Fitting a helical minibinder to a cupin domain

This site on a cupin domain-containing protein from Chloroflexota posed a mixed chemical problem. Its strands and loops set nonpolar side chains among acidic and basic ones, so a binder had to cover greasy surface without stranding polar groups away from water.

The target sequence: MQVRKISEVEKEPAAGPLFTSDDVARQPLAPDSNDFNVSVVSFGVGVRNKFHYHESDQLLIVTEGRGVVVTESGDRAEVEAGDVVFAPAGEKHWHGSLPDTSFAHITVTRKGGQTTQTEE

The starting minibinder, 83 residues long: GSEEELEELRREEARYKEGYRQGIARPRVWIEMAEELLEKNPDDEEKRAILEKDIRDSREEIRALKRKFREVMAEFAREIARQ

Here is the predicted structure of the unmutated complex.
């Protein structure tokens, strides 16, 4: 059994082509898990990712601030700390901070599953 | 053959168009959200400056994507005509 305080886990840069800005960080929470990929992802003010999908189901558990999730079908939800978002495997979406706030969430996906960006 | 090459080009074109549609849709939603926040916070100068800059940057992103779309579609048209 392992117990971690999120506030004590070091933030690592998480920038890359999926994100609209370098102002993104992650904190791995269960790196020894065989089944789960679990991290906090922190977005700066107005930072978002691009359209993508995951090979597995994804849970987003909002921990700080306010954000938005938008699907390819046009569904849009504003979310805040305490909200949980379920994104089924293969569902094309993007998410991030609102234009005037920052945003952080825990992501839970299947260990070893791929993420595919679908924007050019 | 020639028919198979044409089919591959058309699949590539369709894939590119889909990625373009998604690339345009994201900043359009973002602009809508920023405009809604401006309406809700008309007297907040700091938020207004942030939101207005974000709208300008997003509009430029859309313009750049539209310019690239025209170039790429012209390239597909030339390649298809060569088949």
């Amino acid at each position: 059994m392992q117990v971690r305080k999120i506030s004590e886990v070091e933030k690592e840069p998480a920038a890359g082509p999926l994100f609209t800005s370098d102002d993104v960080a992650r904190q791995p929470l269960a790196p020894d898990s065989n089944d789960f990929n679990v991290s906090v992802v922190s977005f700066g003010v107005g930072v978002r990712n691009k359209f993508h999908y995951h090979e597995s189901d994804q849970l987003l558990i909002v921990t700080e601030g306010r954000g938005v999730v938008v699907t390819e079908s046009g569904d849009r939800a504003e979310v805040e700390a305490g909200d949980v978002v379920f994104a089924p495997a293969g569902e094309k979406h993007w998410h991030g901070s609102l234009p005037d706030t920052s945003f952080a969430h825990i992501t839970v996906t299947r260990k070893g599953g791929q993420t595919t960006q679908t924007e050019e | 053959g020639s028919e198979e090459e044409l089919e591959e080009l058309r699949r590539e074109e369709a894939r590119y168009k889909e990625g373009y549609r998604q690339g345009i849709a994201r900043p359009r939603v973002w602009i809508e959200m920023a405009e809604e926040l401006l309406e809700k916070n008309p007297d907040d100068e700091e938020k207004r400056a942030i939101l207005e800059k974000d709208i300008r940057d997003s509009r430029e992103e859309i313009r750049a994507l539209k310019r690239k779309f025209r170039e790429v579609m012209a390239e597909f048209a030339r390649e298809i005509a060569r088949q």

All structures and outcomes here were computed, and none was measured. Each variant was made from, and compared with, the best design so far, called the current lead. Mutated residues always belong to the binder, and the residues they touched to the target.

1. The first variant put serine in place of Tyr20, alanine in place of Arg26, tyrosine in place of Trp30 and leucine in place of Met33, all in helix 1. Tyr20 had grazed Glu120, Arg26 had paired with Glu119 but lay near the positive Arg48, Trp30 had covered Trp94 and Pro99, and Met33 had touched Val68. Computed binding went up, making this the current lead. Binder Tyr30 hydrogen-bonded to the target's Ser97 backbone, and binder Gly19 and Gln22 gained backbone bonds to the target's C-terminal tail. These bonds and relief from charge repulsion may have helped, though no mutation was tested alone.

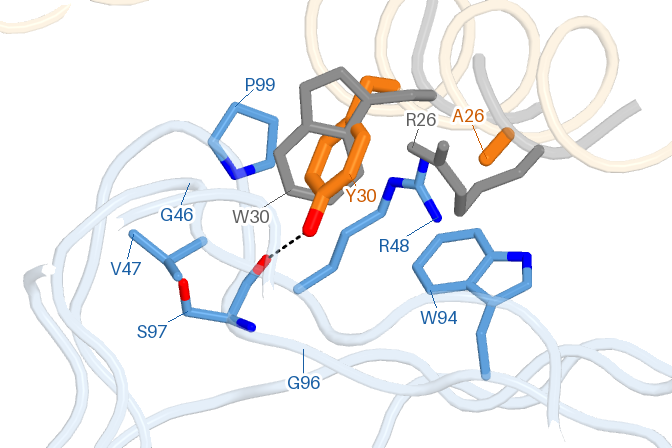
Tyrosine in place of Trp30 and alanine in place of Arg26 (old side chains gray, new orange), near target Arg48, Trp94 and Ser97 (blue). Here and below, any dashes link polar atoms that lie close in one sampled model; the text counts only contacts that most of the models share.

2. Lysine went in place of Gly19, arginine in place of Gln22 and leucine in place of Asp54. The originals had bonded to the Glu120 backbone, bonded to Thr118 and Glu119, and rested on Pro99, respectively. The variant scored below the current lead. Arg22 formed a salt bridge with Glu72 but also approached Lys92, whose like charge may have offset the gain.

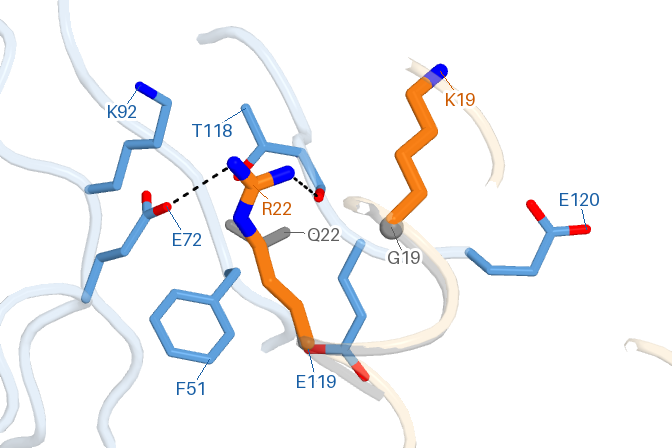
Arginine in place of Gln22 and lysine in place of Gly19, near target Glu72, Lys92 and Glu120.

3. This variant carried serine in place of Tyr16, asparagine in place of Gln22, isoleucine in place of Tyr30 and phenylalanine in place of Leu33. Tyr16 and Gln22 had held the target's tail, while Tyr30 and Leu33 met Pro99. Computed binding went down sharply. No reliable pose emerged, so contacts could not explain the loss.

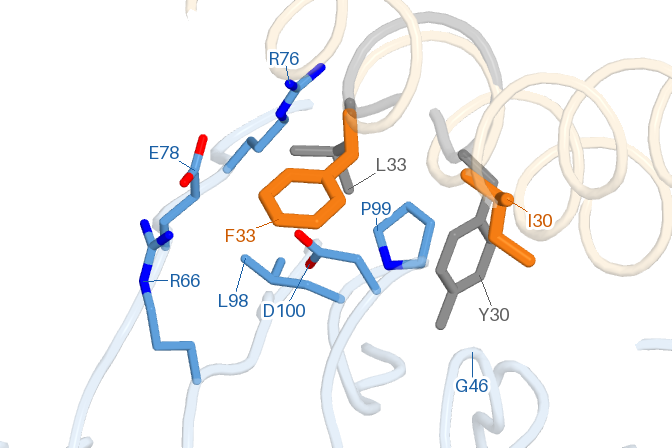
Phenylalanine in place of Leu33 and isoleucine in place of Tyr30, overlaid on the earlier pose near target Arg76 and Pro99.

4. Tryptophan went in place of both Val29 and Leu33, and aspartate in place of Glu32. Val29 had touched Val70 and Trp94, Leu33 had touched Val68, and Glu32 had paired with Arg76. The set was predicted to impair binding severely. The binder could not be placed with confidence, perhaps because two indole rings were too bulky against these strands.

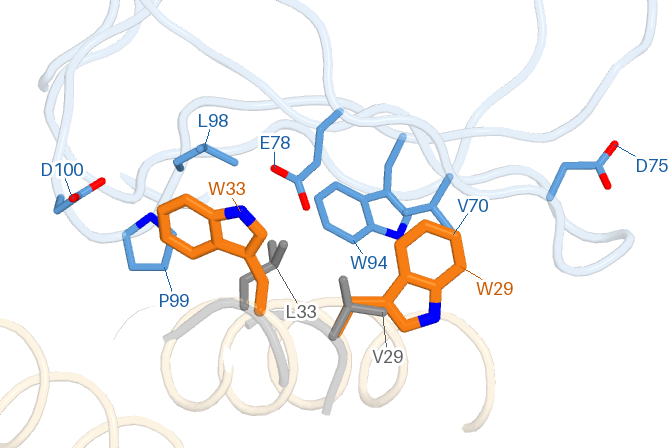
Tryptophan in place of Leu33 and Val29, overlaid on the earlier pose near target Val70, Trp94 and Leu98.

5. Next came threonine in place of Gly19 and, in helix 2, arginine in place of Lys47 and phenylalanine in place of Leu51. Gly19 had bonded to Glu120, Lys47 had paired with Asp100, and Leu51 had covered Pro99 and Asp100. The variant scored far below the current lead. Arg47 kept the salt bridge, but Thr19 lost the backbone bond and the new phenylalanine missed Pro99, suggesting that larger side chains disturbed both ends of the interface.

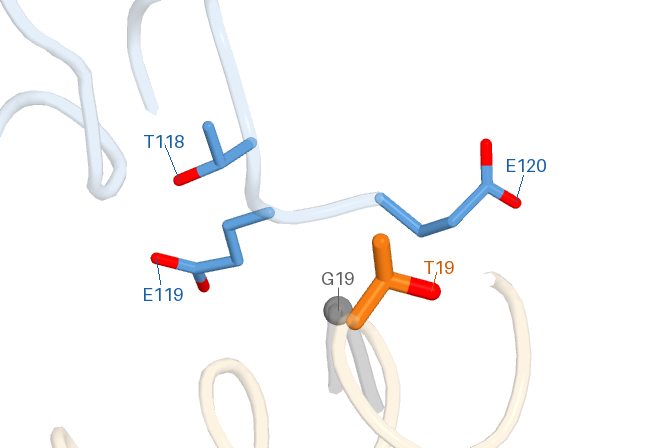
Threonine in place of Gly19, beside target Thr118, Glu119 and Glu120.

6. Tyrosine was put in place of Ala26, arginine in place of Leu33 and lysine in place of Leu51. Ala26 had sat against Arg48 and Trp94, and both leucines against Pro99. Computed binding went down steeply, and the pose was uncertain. Charged groups may have been poor substitutes for leucines around a nonpolar proline ring.

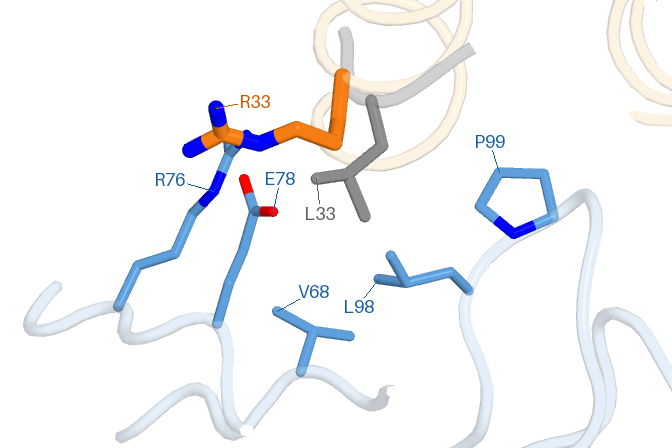
Arginine in place of Leu33, overlaid on the earlier pose near target Val68, Arg76 and Pro99.

7. The mutations here were aspartate in place of Tyr30, glutamate in place of Ala34 and lysine in place of Glu36. Tyr30 and Ala34 had touched Pro99, and Glu36 had paired with Arg76. Together they were predicted to impair binding greatly. There was no dependable structure to inspect, but losing an aromatic ring and adding acids near target Asp100 were plausible costs.

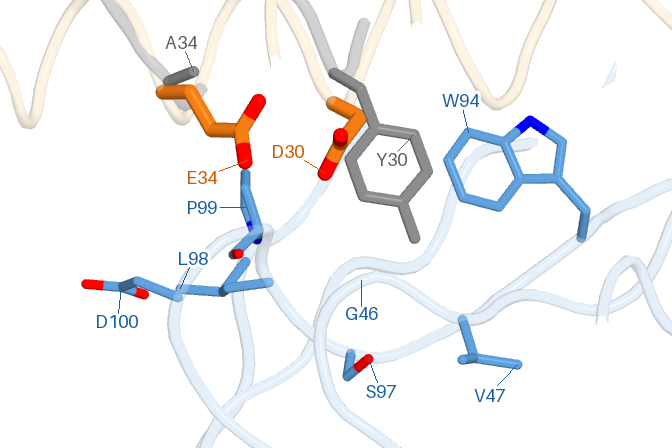
Aspartate in place of Tyr30 and glutamate in place of Ala34, overlaid on the earlier pose near target Trp94, Pro99 and Asp100.

8. Serine went in place of Ala26, and valine in place of both Leu51 and Asp54. Ala26 had touched Arg48 and Trp94, and the other two Pro99. The variant scored above the current lead and replaced it. Ser26 hydrogen-bonded to Glu119, and both valines met Pro99. Binder Tyr30 added bonds to the target's Val47 backbone and Ser97 side chain, while binder Glu61 paired with target Arg48. A small hydroxyl by the tail and compact hydrophobic groups by the proline probably improved the fit, though their shares could not be separated.

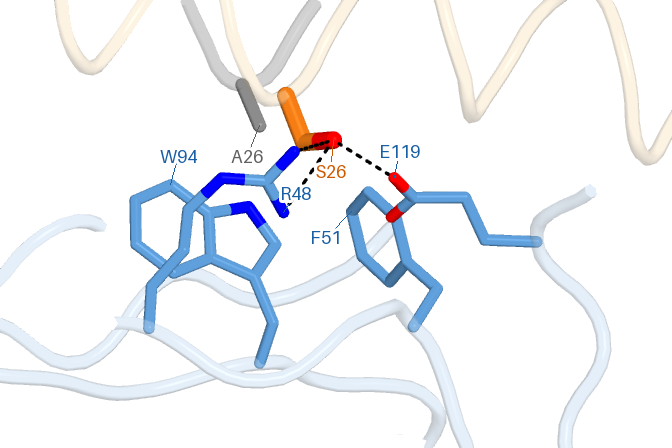
Serine in place of Ala26, near target Arg48, Trp94 and Glu119.

9. This variant had tyrosine in place of Ser20, arginine in place of Ser26 and phenylalanine in place of Tyr30. Ser20 had skimmed Glu120, Ser26 had bonded to Glu119, and Tyr30 to Val47 and Ser97. Computed binding went down. Lacking a hydroxyl, Phe30 made none of tyrosine's hydrogen bonds. Arg26 paired with Glu119 but again neared Arg48, and the backbone bonds to the tail disappeared. Either mutation could have been responsible.

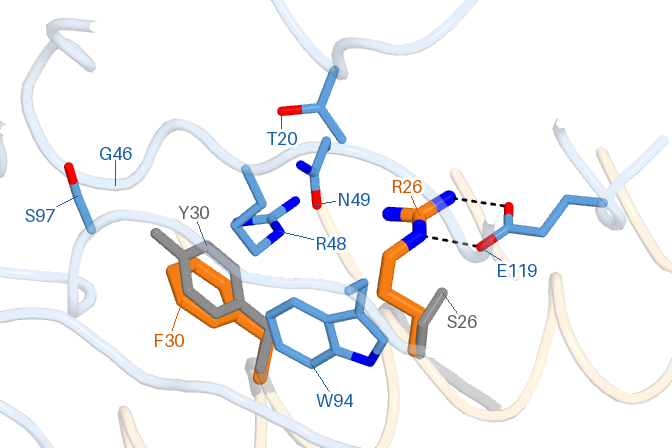
Phenylalanine in place of Tyr30 and arginine in place of Ser26, near target Arg48, Ser97 and Glu119.

10. Valine was tried in place of Gln22, with glutamine in place of Glu32, methionine in place of Val54 and threonine in place of Leu65. The originals had engaged Thr118 and Glu119, Arg76, Pro99, and Glu120, in that order. The result scored below the current lead. Val22 still touched target Phe51 but could not form glutamine's hydrogen bonds, one likely cost alongside the lost contacts at positions 32 and 65.

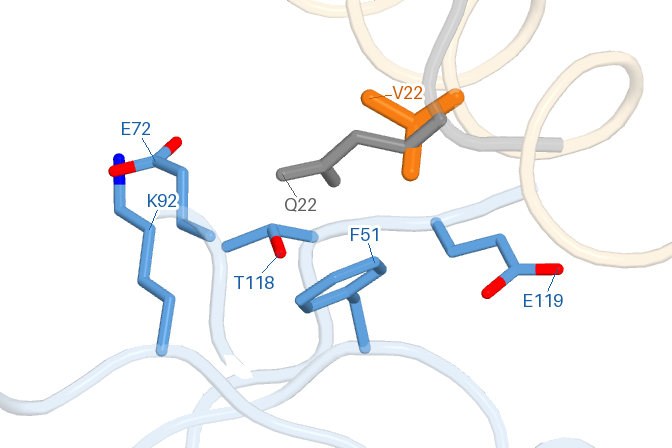
Valine in place of Gln22, near target Phe51, Thr118 and Glu119.

11. Helix 2 received glutamate in place of Ile50 and methionine in place of both Glu61 and Leu65. Ile50 had brushed Val45, Glu61 had paired with Arg48, and Leu65 had touched Glu120. Computed binding was essentially unchanged, and the current lead stayed. Glu50 lay against Val45, Met61 reached target Thr20, and Met65 still met Glu120. The salt bridge to Arg48 therefore seemed replaceable.

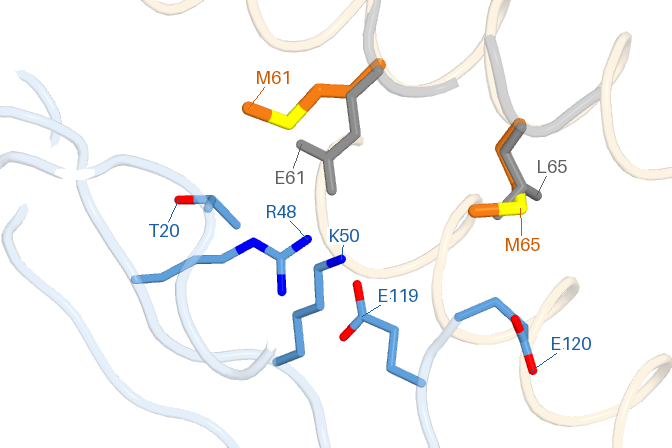
Methionine in place of Glu61 and Leu65, near target Thr20, Arg48 and Glu120.

12. Tyrosine went in place of Ser20, isoleucine in place of Gly23, glutamine in place of Tyr30 and alanine in place of Leu65. Ser20 and Gly23 had scarcely reached the tail, Leu65 had leaned on it, and Tyr30 had spanned Trp94 and Pro99. The variant scored far below the current lead. Gln30 made only a bond to the Gly46 backbone, and several tail contacts vanished, suggesting that both the central packing and the grip on the tail had loosened.

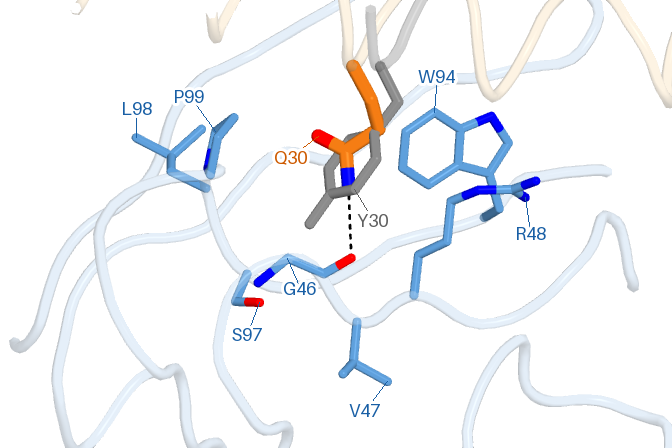
Glutamine in place of Tyr30, near target Gly46, Trp94 and Pro99.

13. This set placed aspartate in place of Glu32, serine in place of Leu33, glutamate in place of Ala34 and leucine in place of Ile50. Glu32 had paired with Arg76, Leu33 and Ala34 had covered Pro99, and Ile50 had just grazed it. The mutations were predicted to impair binding. Leu50 met Val45, but the three polar replacements made little or no contact, and the lost nonpolar packing probably mattered.

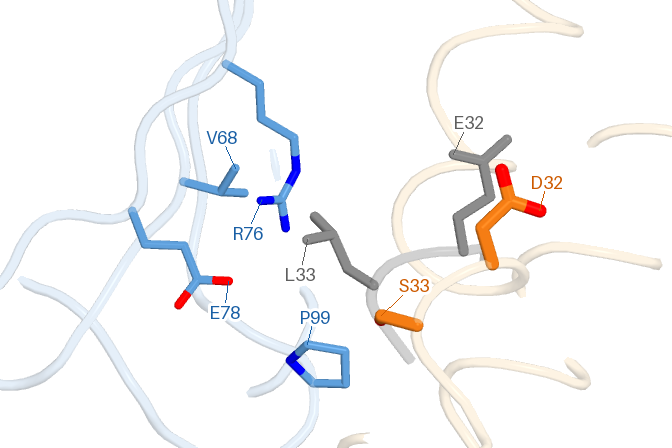
Serine in place of Leu33 and aspartate in place of Glu32, near target Val68, Arg76 and Pro99.

14. Tryptophan was put in place of Ala34, arginine in place of Lys47 and histidine in place of Leu65, positions that had touched Pro99, Asp100 and Glu120, respectively. Computed binding went down a long way. Trp34 reached Val45 and Gly46, but Arg47 made no salt bridge, and binder Tyr30 and Val51 came off target Pro99. The large ring may have wedged its neighbours away.

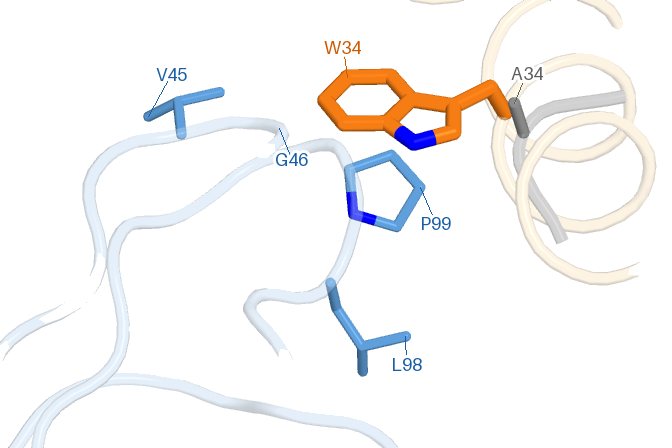
Tryptophan in place of Ala34, near target Val45, Gly46 and Pro99.

15. The next variant had serine in place of Gly19, phenylalanine in place of Ser20, tryptophan in place of Tyr30 and glutamine in place of Glu61. Gly19 had bonded to Glu120, which Ser20 skimmed, Tyr30 had bonded to Val47 and Ser97, and Glu61 had paired with Arg48. It scored far below the current lead. Ser19 bonded to the tail, and Trp30 packed broadly but formed no hydrogen bonds, hinting that extra ring area could not replace the hydroxyl.

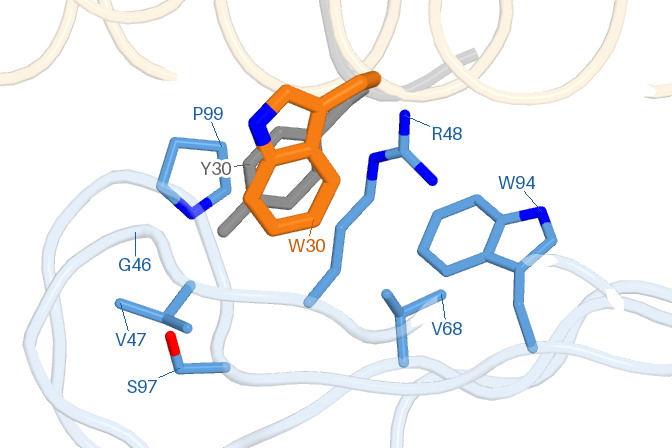
Tryptophan in place of Tyr30, near target Val47, Trp94 and Ser97.

16. Leucine went in place of Tyr16, isoleucine in place of Tyr30 and arginine in place of Ala34. Tyr16 had rested on Glu120, and the other two on Pro99. The combination was predicted to impair binding heavily. Without a trustworthy pose the cause remained open, although the loss matched other variants that removed Tyr30 or enlarged Ala34.

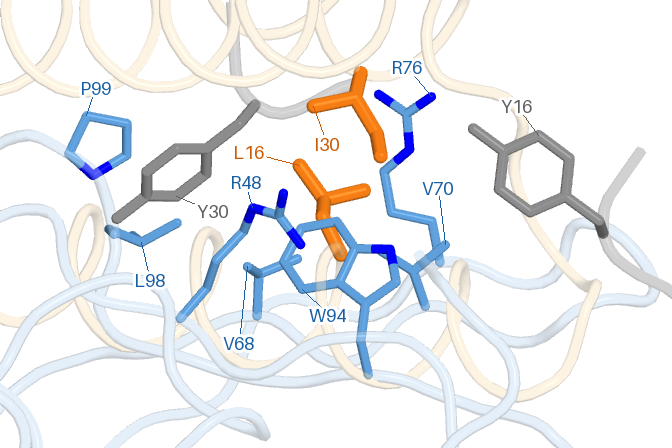
Isoleucine in place of Tyr30 and leucine in place of Tyr16, overlaid on the earlier pose with target Arg48, Trp94 and Pro99.

17. Histidine was tried in place of Glu18, tyrosine in place of Ser20 and threonine in place of Glu32. Glu18 had lain near the like-charged Glu72, Ser20 had brushed Glu120, and Glu32 had paired with Arg76. Computed binding held about level, so the current lead was kept. His18 hydrogen-bonded to Glu72, and binder Glu36 took over the salt bridge to target Arg76, which may have cushioned the change.

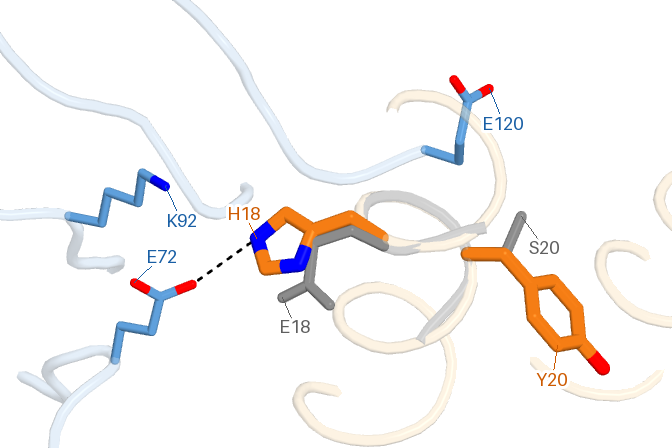
Histidine in place of Glu18 and tyrosine in place of Ser20, near target Glu72, Lys92 and Glu120.

The best design was variant 8, which scored far above the start and had a confidently predicted interface. It carried the new binder residues Ser20, Ser26, Tyr30, Leu33, Val51 and Val54.

Its sequence: GSEEELEELRREEARYKEGSRQGIASPRVYIELAEELLEKNPDDEEKRAIVEKVIRDSREEIRALKRKFREVMAEFAREIARQ

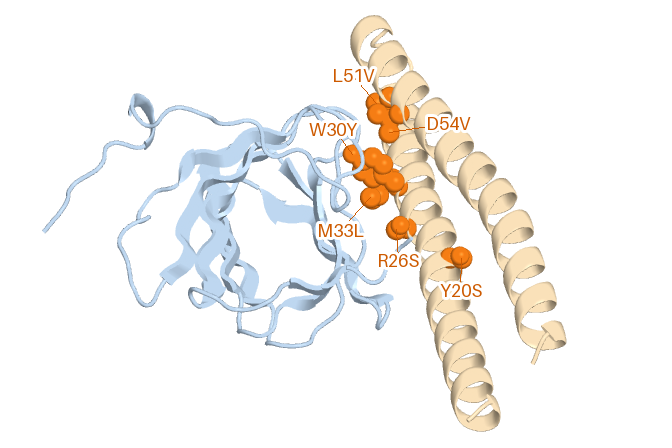
The final complex, with the target pale blue, the binder pale orange and side chains that differ from the start as orange spheres.

Because mutations came in groups, the preferences at single positions remained inferences. The predictions favored tyrosine at binder position 30, its ring against target Trp94 and Pro99 and its hydroxyl available to the Val47 and Ser97 backbones. Around the target's Pro99 they favored modest nonpolar side chains on the binder: Leu33, Ala34, Val51 and Val54. Along the target's tail they favored binder Gly19 for close backbone approach, with Gln22 and a small Ser26 for hydrogen bonds. Binder positions 18, 20, 32, 50 and 61 appeared more tolerant. The changes to avoid, on these predictions, were replacing Tyr30, putting bulky or charged groups at binder positions 33, 34 and 51, and setting arginine beside the target's Arg48 or Lys92.